Designing a minibinder against a bacterial DUF1353 domain-containing protein

This site poses a problem of mixed chemistry: on a largely helical surface, tryptophans and isoleucines lie beside lysines and an arginine. A binder must cover greasy side chains without stranding the charges next to them. The structures and binding outcomes here are all computed, and none is measured.

Target sequence: MTCISYKKGYKYQLFTSYSVDIPIKPETPIESPSEFIVLTSDGKLTLKKGYAWDGPSGPTIDTLNFMRGSLVHDALYQLMREGYLDNEFYRKPADKLLQTMCKQDGMSTIRAWWVYKGLRIGGDPAANPDNKRPISKAPSQCPEHV

Starting binder, 83 residues: MSIEKIIDEVPEMFVNIIFKFRGDEEKAERLMDRKFAIAFKLYEKANPGPSKEDYEKFFSLFSSRVENKVKRRKKKAEEKKRQ

Predicted starting complex, target first:
């Protein structure tokens, strides 16, 4: 019997691929096929059709102004969790990029500044490799390990 | 100093910074960072050992107060242009 492996918890999924130039430029190109992410050494980020993410959190945040920035931010954090980017070096630039992209999309200066401050004050370890999402298997007769 | 007094006095400073330095966002943000650090220290003195929820409430009230003051100044500026 062939088993499937999957991850849970995502709210949104890209309908089409998205590319953007970002100020994060790794020494070597990064390709994460399992996460649908490509980041070139000159800073071109591509998120492939089917990439899934949770979007922004918080019940009062304007999601339209937040969605594009949250997509890019989630992808960068995923690369940190998978070990492709050093989170000690890249987490602050990724958080700053979220602020910048939100302002570009119409978020007010104070709200975008506030998004950034919240990420920095919260000290969230979400980018830490130890916080990878668990992998589930199905059907129920599949072992968690072979 | 109470959270209400911080929320009344510091947001006006932020609005002044935002309008004075509209052409230099980096300078505006550095000044906002400095003013917020002062307000944050005063908040922590008044509320020792705040929870994550306490910080979120403070941030929400502060952000909302600044946003409303910015809206009022923009509305007044547009009315002056019409004369």

In the starting model, binder F14 (helix 1), M32 and F36 (helix 2), and F59, F62, S63 and V66 (helix 3) cover target I110, W113, W114 and I121. Binder E25, E29, D33 and E67 supply polar contacts. Every edit is to the binder, and residues numbered 96 or higher are the target's. Each variant is built on and compared with the running best, initially the starting binder.

1. Would you say F36→R with F58→W raises binding? Prediction: It doesn't; it lowers it. F36 lies against target W113, W114 and I121, while F58 only grazes W114. The variant has no reliable placement. A charge in that greasy patch is a plausible cause, though the bulkier W58 may contribute.

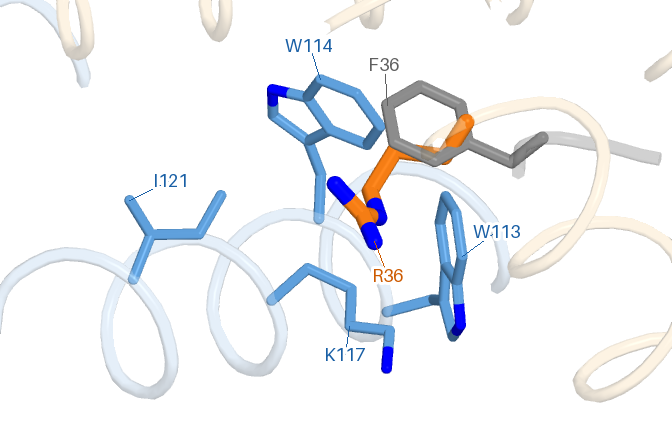
F36→R near target W113, W114, K117 and I121, with the old side chain gray, the new one orange and target residues blue. These views use one predicted model apiece and draw its polar contacts as dashes; some don't hold up in repeat predictions, and the text doesn't count them.

2. Does the E29→D, S63→V variant enhance binding? Prediction: Yes, it enhances binding. The shorter D29 keeps the salt bridge to K96 and hydrogen bond to Q99 but loses K103. S63 touches only W114, whereas V63 also reaches I110 and R111, and binder E67 gains a salt bridge to R111. Added nonpolar contact may explain the gain, though neither edit is isolated. Both carry forward.

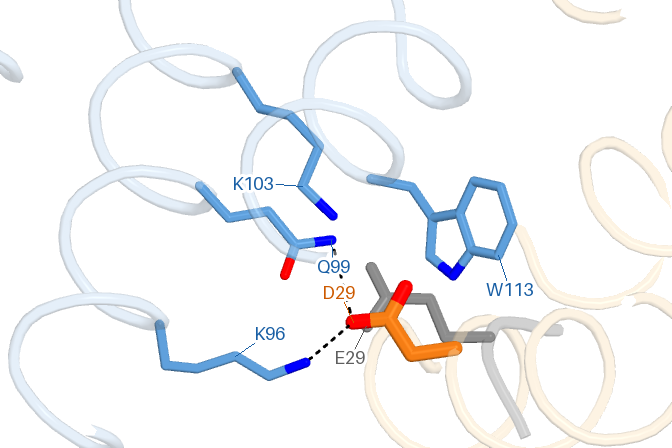
E29→D near target K96, Q99, K103 and W113.

3. What happens to binding with D33→E and E67→W? Prediction: It likely drops sharply. D33 hydrogen-bonds to W113 and pairs with K117; E67 hydrogen-bonds to S108, touches I110 and pairs with R111. One acid lengthens and the other disappears, so either network could suffer, but the model is too uncertain to show which.

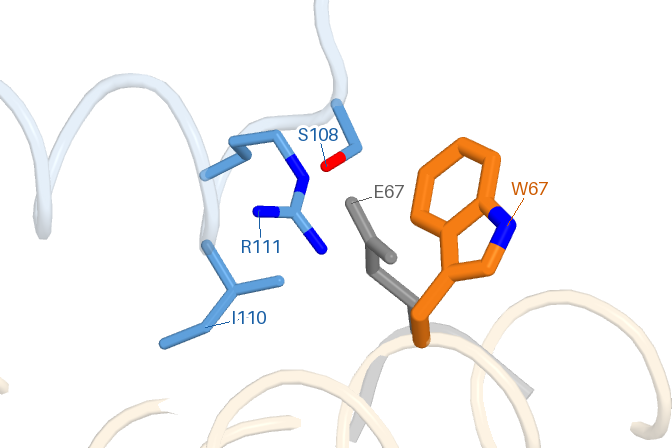
E67→W near target S108, I110 and R111, with the variant laid onto the earlier pose.

4. Would you say F14→I with E67→Y raises binding? Prediction: It doesn't; it lowers it greatly. No dependable pose emerges. Isoleucine may cover I110 and W113 less well than the F14 ring, and tyrosine cannot replace the salt bridge to R111.

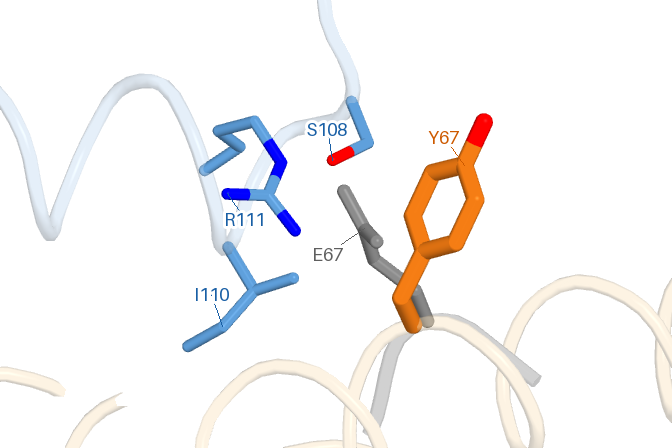
E67→Y near target S108, I110 and R111, with the variant overlaid on the earlier pose.

5. Does the V66→D, E67→P variant enhance binding? Prediction: No, it reduces binding severely. The binder's position becomes uncertain. Aspartate puts a charge where V66 meets the nonpolar I110, while proline removes the acid facing R111 and may distort helix 3.

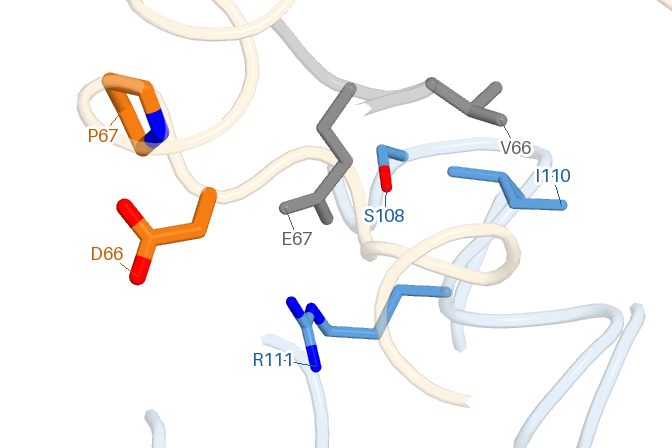
V66→D and E67→P near target S108, I110 and R111, with the variant laid onto the earlier pose.

6. What happens to binding with M32→Y and V66→A? Prediction: It likely goes down. Y32 still meets W113 and A66 still meets I110, but binder F14 loses I110, and binder I18 moves from T109 to I110. A larger side chain and a smaller one together may unsettle this cluster.

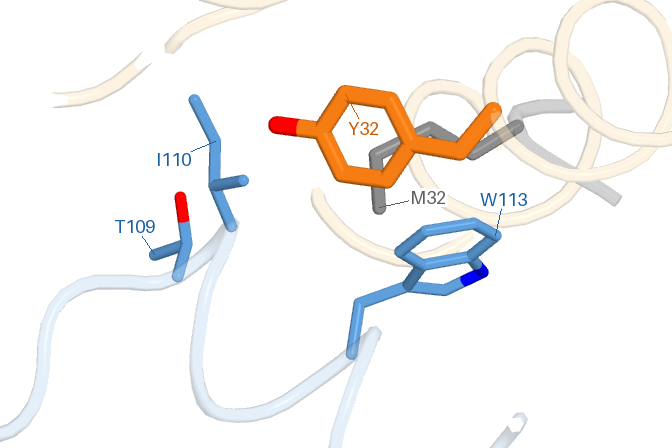
M32→Y near target T109, I110 and W113.

7. Would you say D29→E with V63→T raises binding? Prediction: It doesn't; it lowers it. E29 regains the salt bridge to K103 and touches W113, but T63 keeps only W114, giving up I110 and R111. Threonine is shaped like valine but polar, which suggests that position 63 prefers a nonpolar side chain.

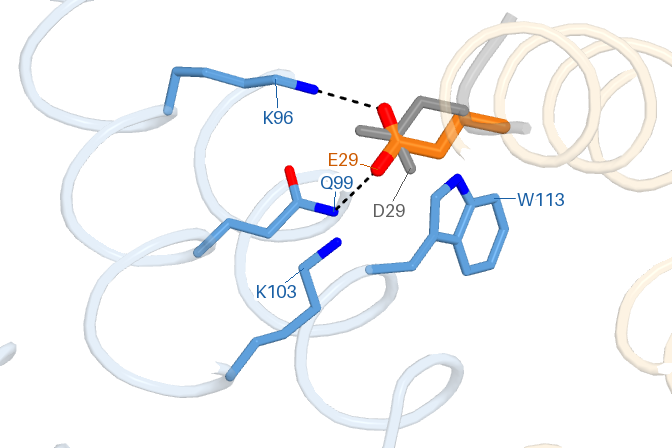
D29→E near target K96, Q99, K103 and W113.

8. Does the E25→N, E67→A variant enhance binding? Prediction: No, it reduces binding greatly. The acids paired with K103 and R111 both go, and the model finds no trustworthy arrangement. Large and small replacements for E67 now share this outcome, pointing to its charge and hydrogen bonding, although each comes with a second edit.

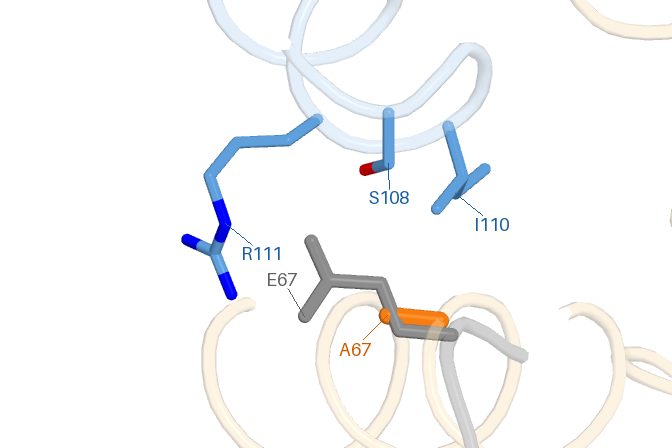
E67→A near target S108, I110 and R111, with the variant overlaid on the earlier pose.

9. What happens to binding with F59→Y and F62→R? Prediction: It likely stays put. Y59 rests against W114 as F59 does. F62 only brushes I110, and R62 makes no lasting target contact, so that ring seems dispensable. The running best is unchanged.

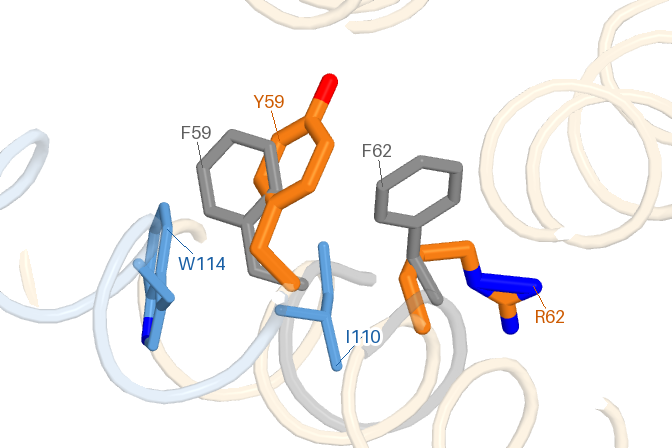
F59→Y and F62→R near target I110 and W114.

10. Would you say E25→D with E56→F raises binding? Prediction: It does. D25 preserves the salt bridge to K103. E56 has no stable target contact, but F56 settles against W114, G118, I121 and G122, where the glycines presumably leave room for a ring. Binder Y55 also gains I121, and binder S64 hydrogen-bonds to R111. The new nonpolar contact is the likelier explanation, though it is not tested alone. Both edits carry forward.

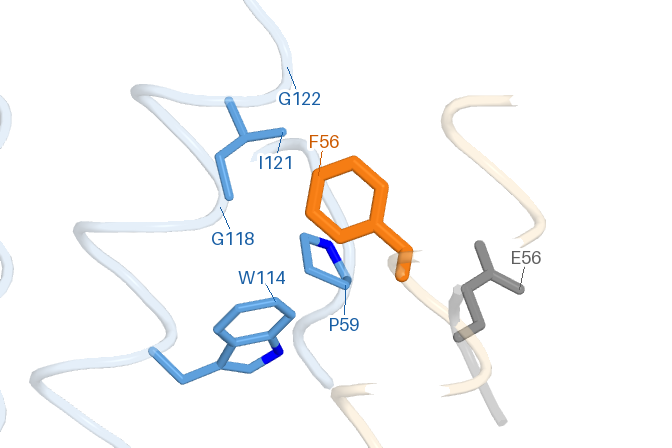
E56→F near target P59, W114, G118, I121 and G122.

11. Does the D33→Q, V66→I variant enhance binding? Prediction: No, it reduces binding. Q33 touches W113 but lacks the hydrogen bond to it and the salt bridge to K117. I66 stays against I110, while binder F14 loses W113 and binder D25 loses its pairing with K103. The missing acid may matter, as may the extra bulk at 66.

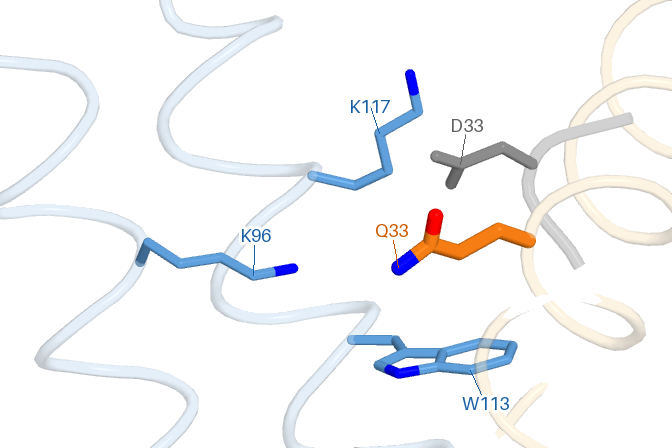
D33→Q near target K96, W113 and K117.

12. What happens to binding with D29→T and S60→V? Prediction: It likely falls steeply. T29 trades the polar links to K96 and Q99 for contact with W113. S60 skims W114, whereas V60 meets target P59. The whole binder shifts and D25 loses its salt bridge to K103, so the cause is hard to localize.

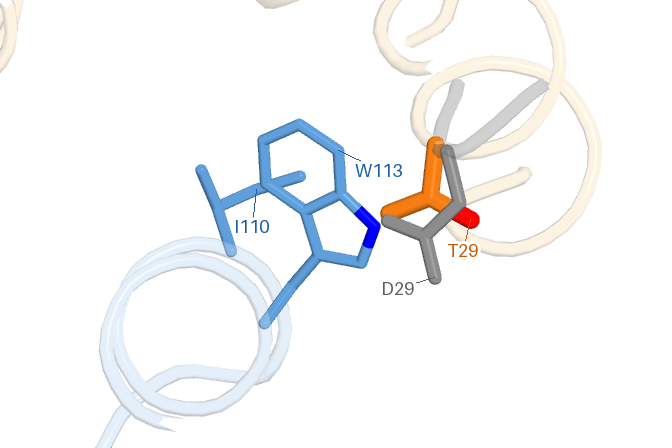
D29→T near target I110 and W113, with the old binder laid onto the new pose.

13. Would you say D29→Y with Y55→F raises binding? Prediction: It does. Y29 gives up the polar links to K96 and Q99 and lies against Q99 and W113, while binder E26 takes over the pairing with K96. F55 keeps the contact with I121, without a hydroxyl. Position 29 apparently needs no acid, perhaps because a ring covers more surface and a neighbor serves the lysine. Both edits carry forward, sharing the credit.

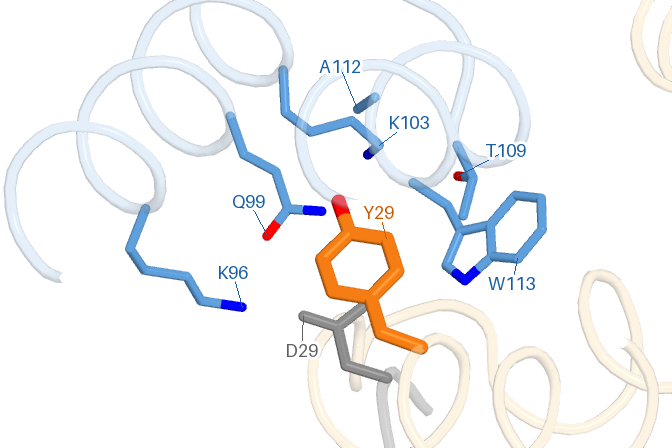
D29→Y near target K96, Q99, K103, T109, A112 and W113.

14. Does the A28→S, K52→L variant enhance binding? Prediction: No, it reduces binding sharply. Position 28 makes no steady contact either way. K52 hydrogen-bonds to the backbone of G122, which leucine's side chain cannot do, and L52 only grazes I121. That bond may anchor the edge of the interface, though serine could also weaken helix 2.

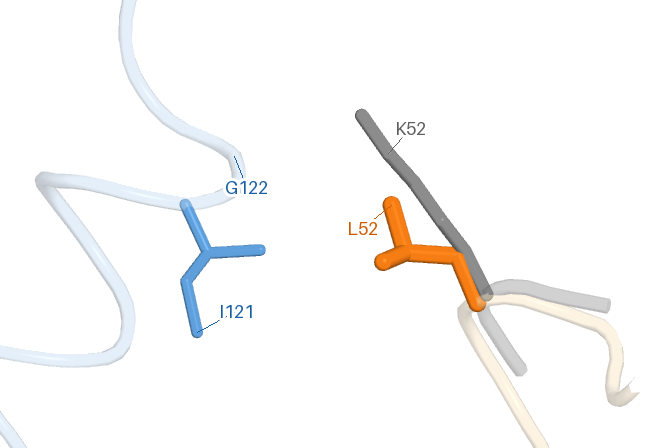
K52→L near target I121 and G122.

15. What happens to binding when M32→Y and V66→A are made on the current running best? Prediction: It likely goes down. Y32 now reaches T109 and I110 as well as W113, but A66 scarcely meets I110. Binder F36 loses I121, and binder K52 loses its bond to G122. As in variant 6, the pair seems to disturb the surrounding fit.

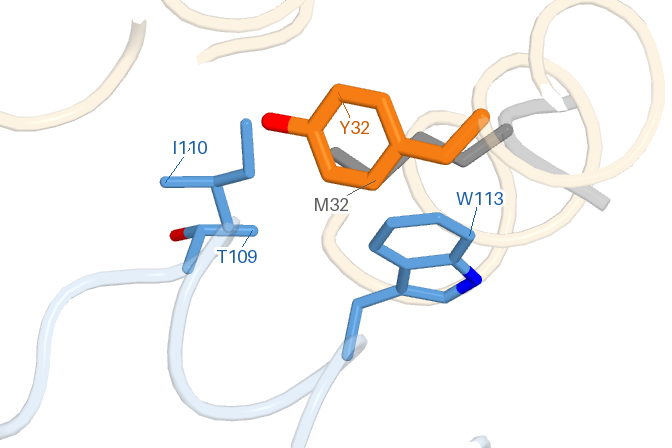
M32→Y near target T109, I110 and W113.

16. Would you say R30→E with K41→A raises binding? Prediction: It doesn't; binding is flat. Neither helix 2 position holds a target contact before or after, which probably explains the indifference to charge. Neither edit is kept.

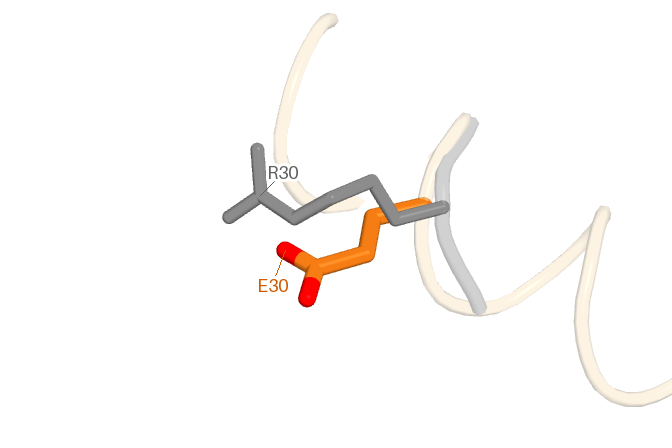
R30→E, with no target residue close enough to draw.

The overall best is variant 13, which differs from the start by E25→D, E29→Y, Y55→F, E56→F and S63→V. It is predicted to bind far better than the starting binder, with a confidently modelled interface.

Final binder: MSIEKIIDEVPEMFVNIIFKFRGDDEKAYRLMDRKFAIAFKLYEKANPGPSKEDFFKFFSLFVSRVENKVKRRKKKAEEKKRQ

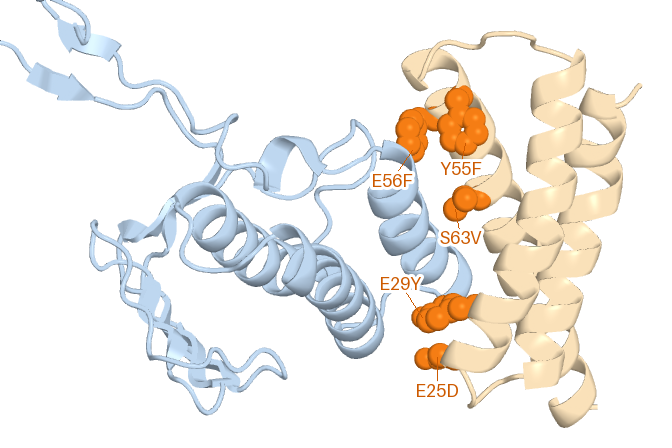
The final complex, with the target pale blue, the binder pale orange and side chains that differ from the start as orange spheres.

What does this target want? Since edits come in pairs, single-position preferences are inferences. The predictions favor broad nonpolar cover: binder F14, Y29, M32 and F36 around W113; F36, F56, F59 and V63 around W114; F14, V63 and V66 on I110; and F55 and F56 by I121, with the F56 ring over G118 and G122.

Around that core, they favor acids facing the target's positive charges: binder D25 with K103, E26 with K96, D33 with K117 and E67 with R111. They also favor hydrogen bonds from D33 to W113, E67 to S108 and K52 to the G122 backbone.

The predictions argue against replacing E67, D33 or K52, putting charge at 36 or 66, making 63 polar, or combining tyrosine at 32 with alanine at 66. Binder positions 30, 41 and 62 appear tolerant, and 59 accepts either phenylalanine or tyrosine.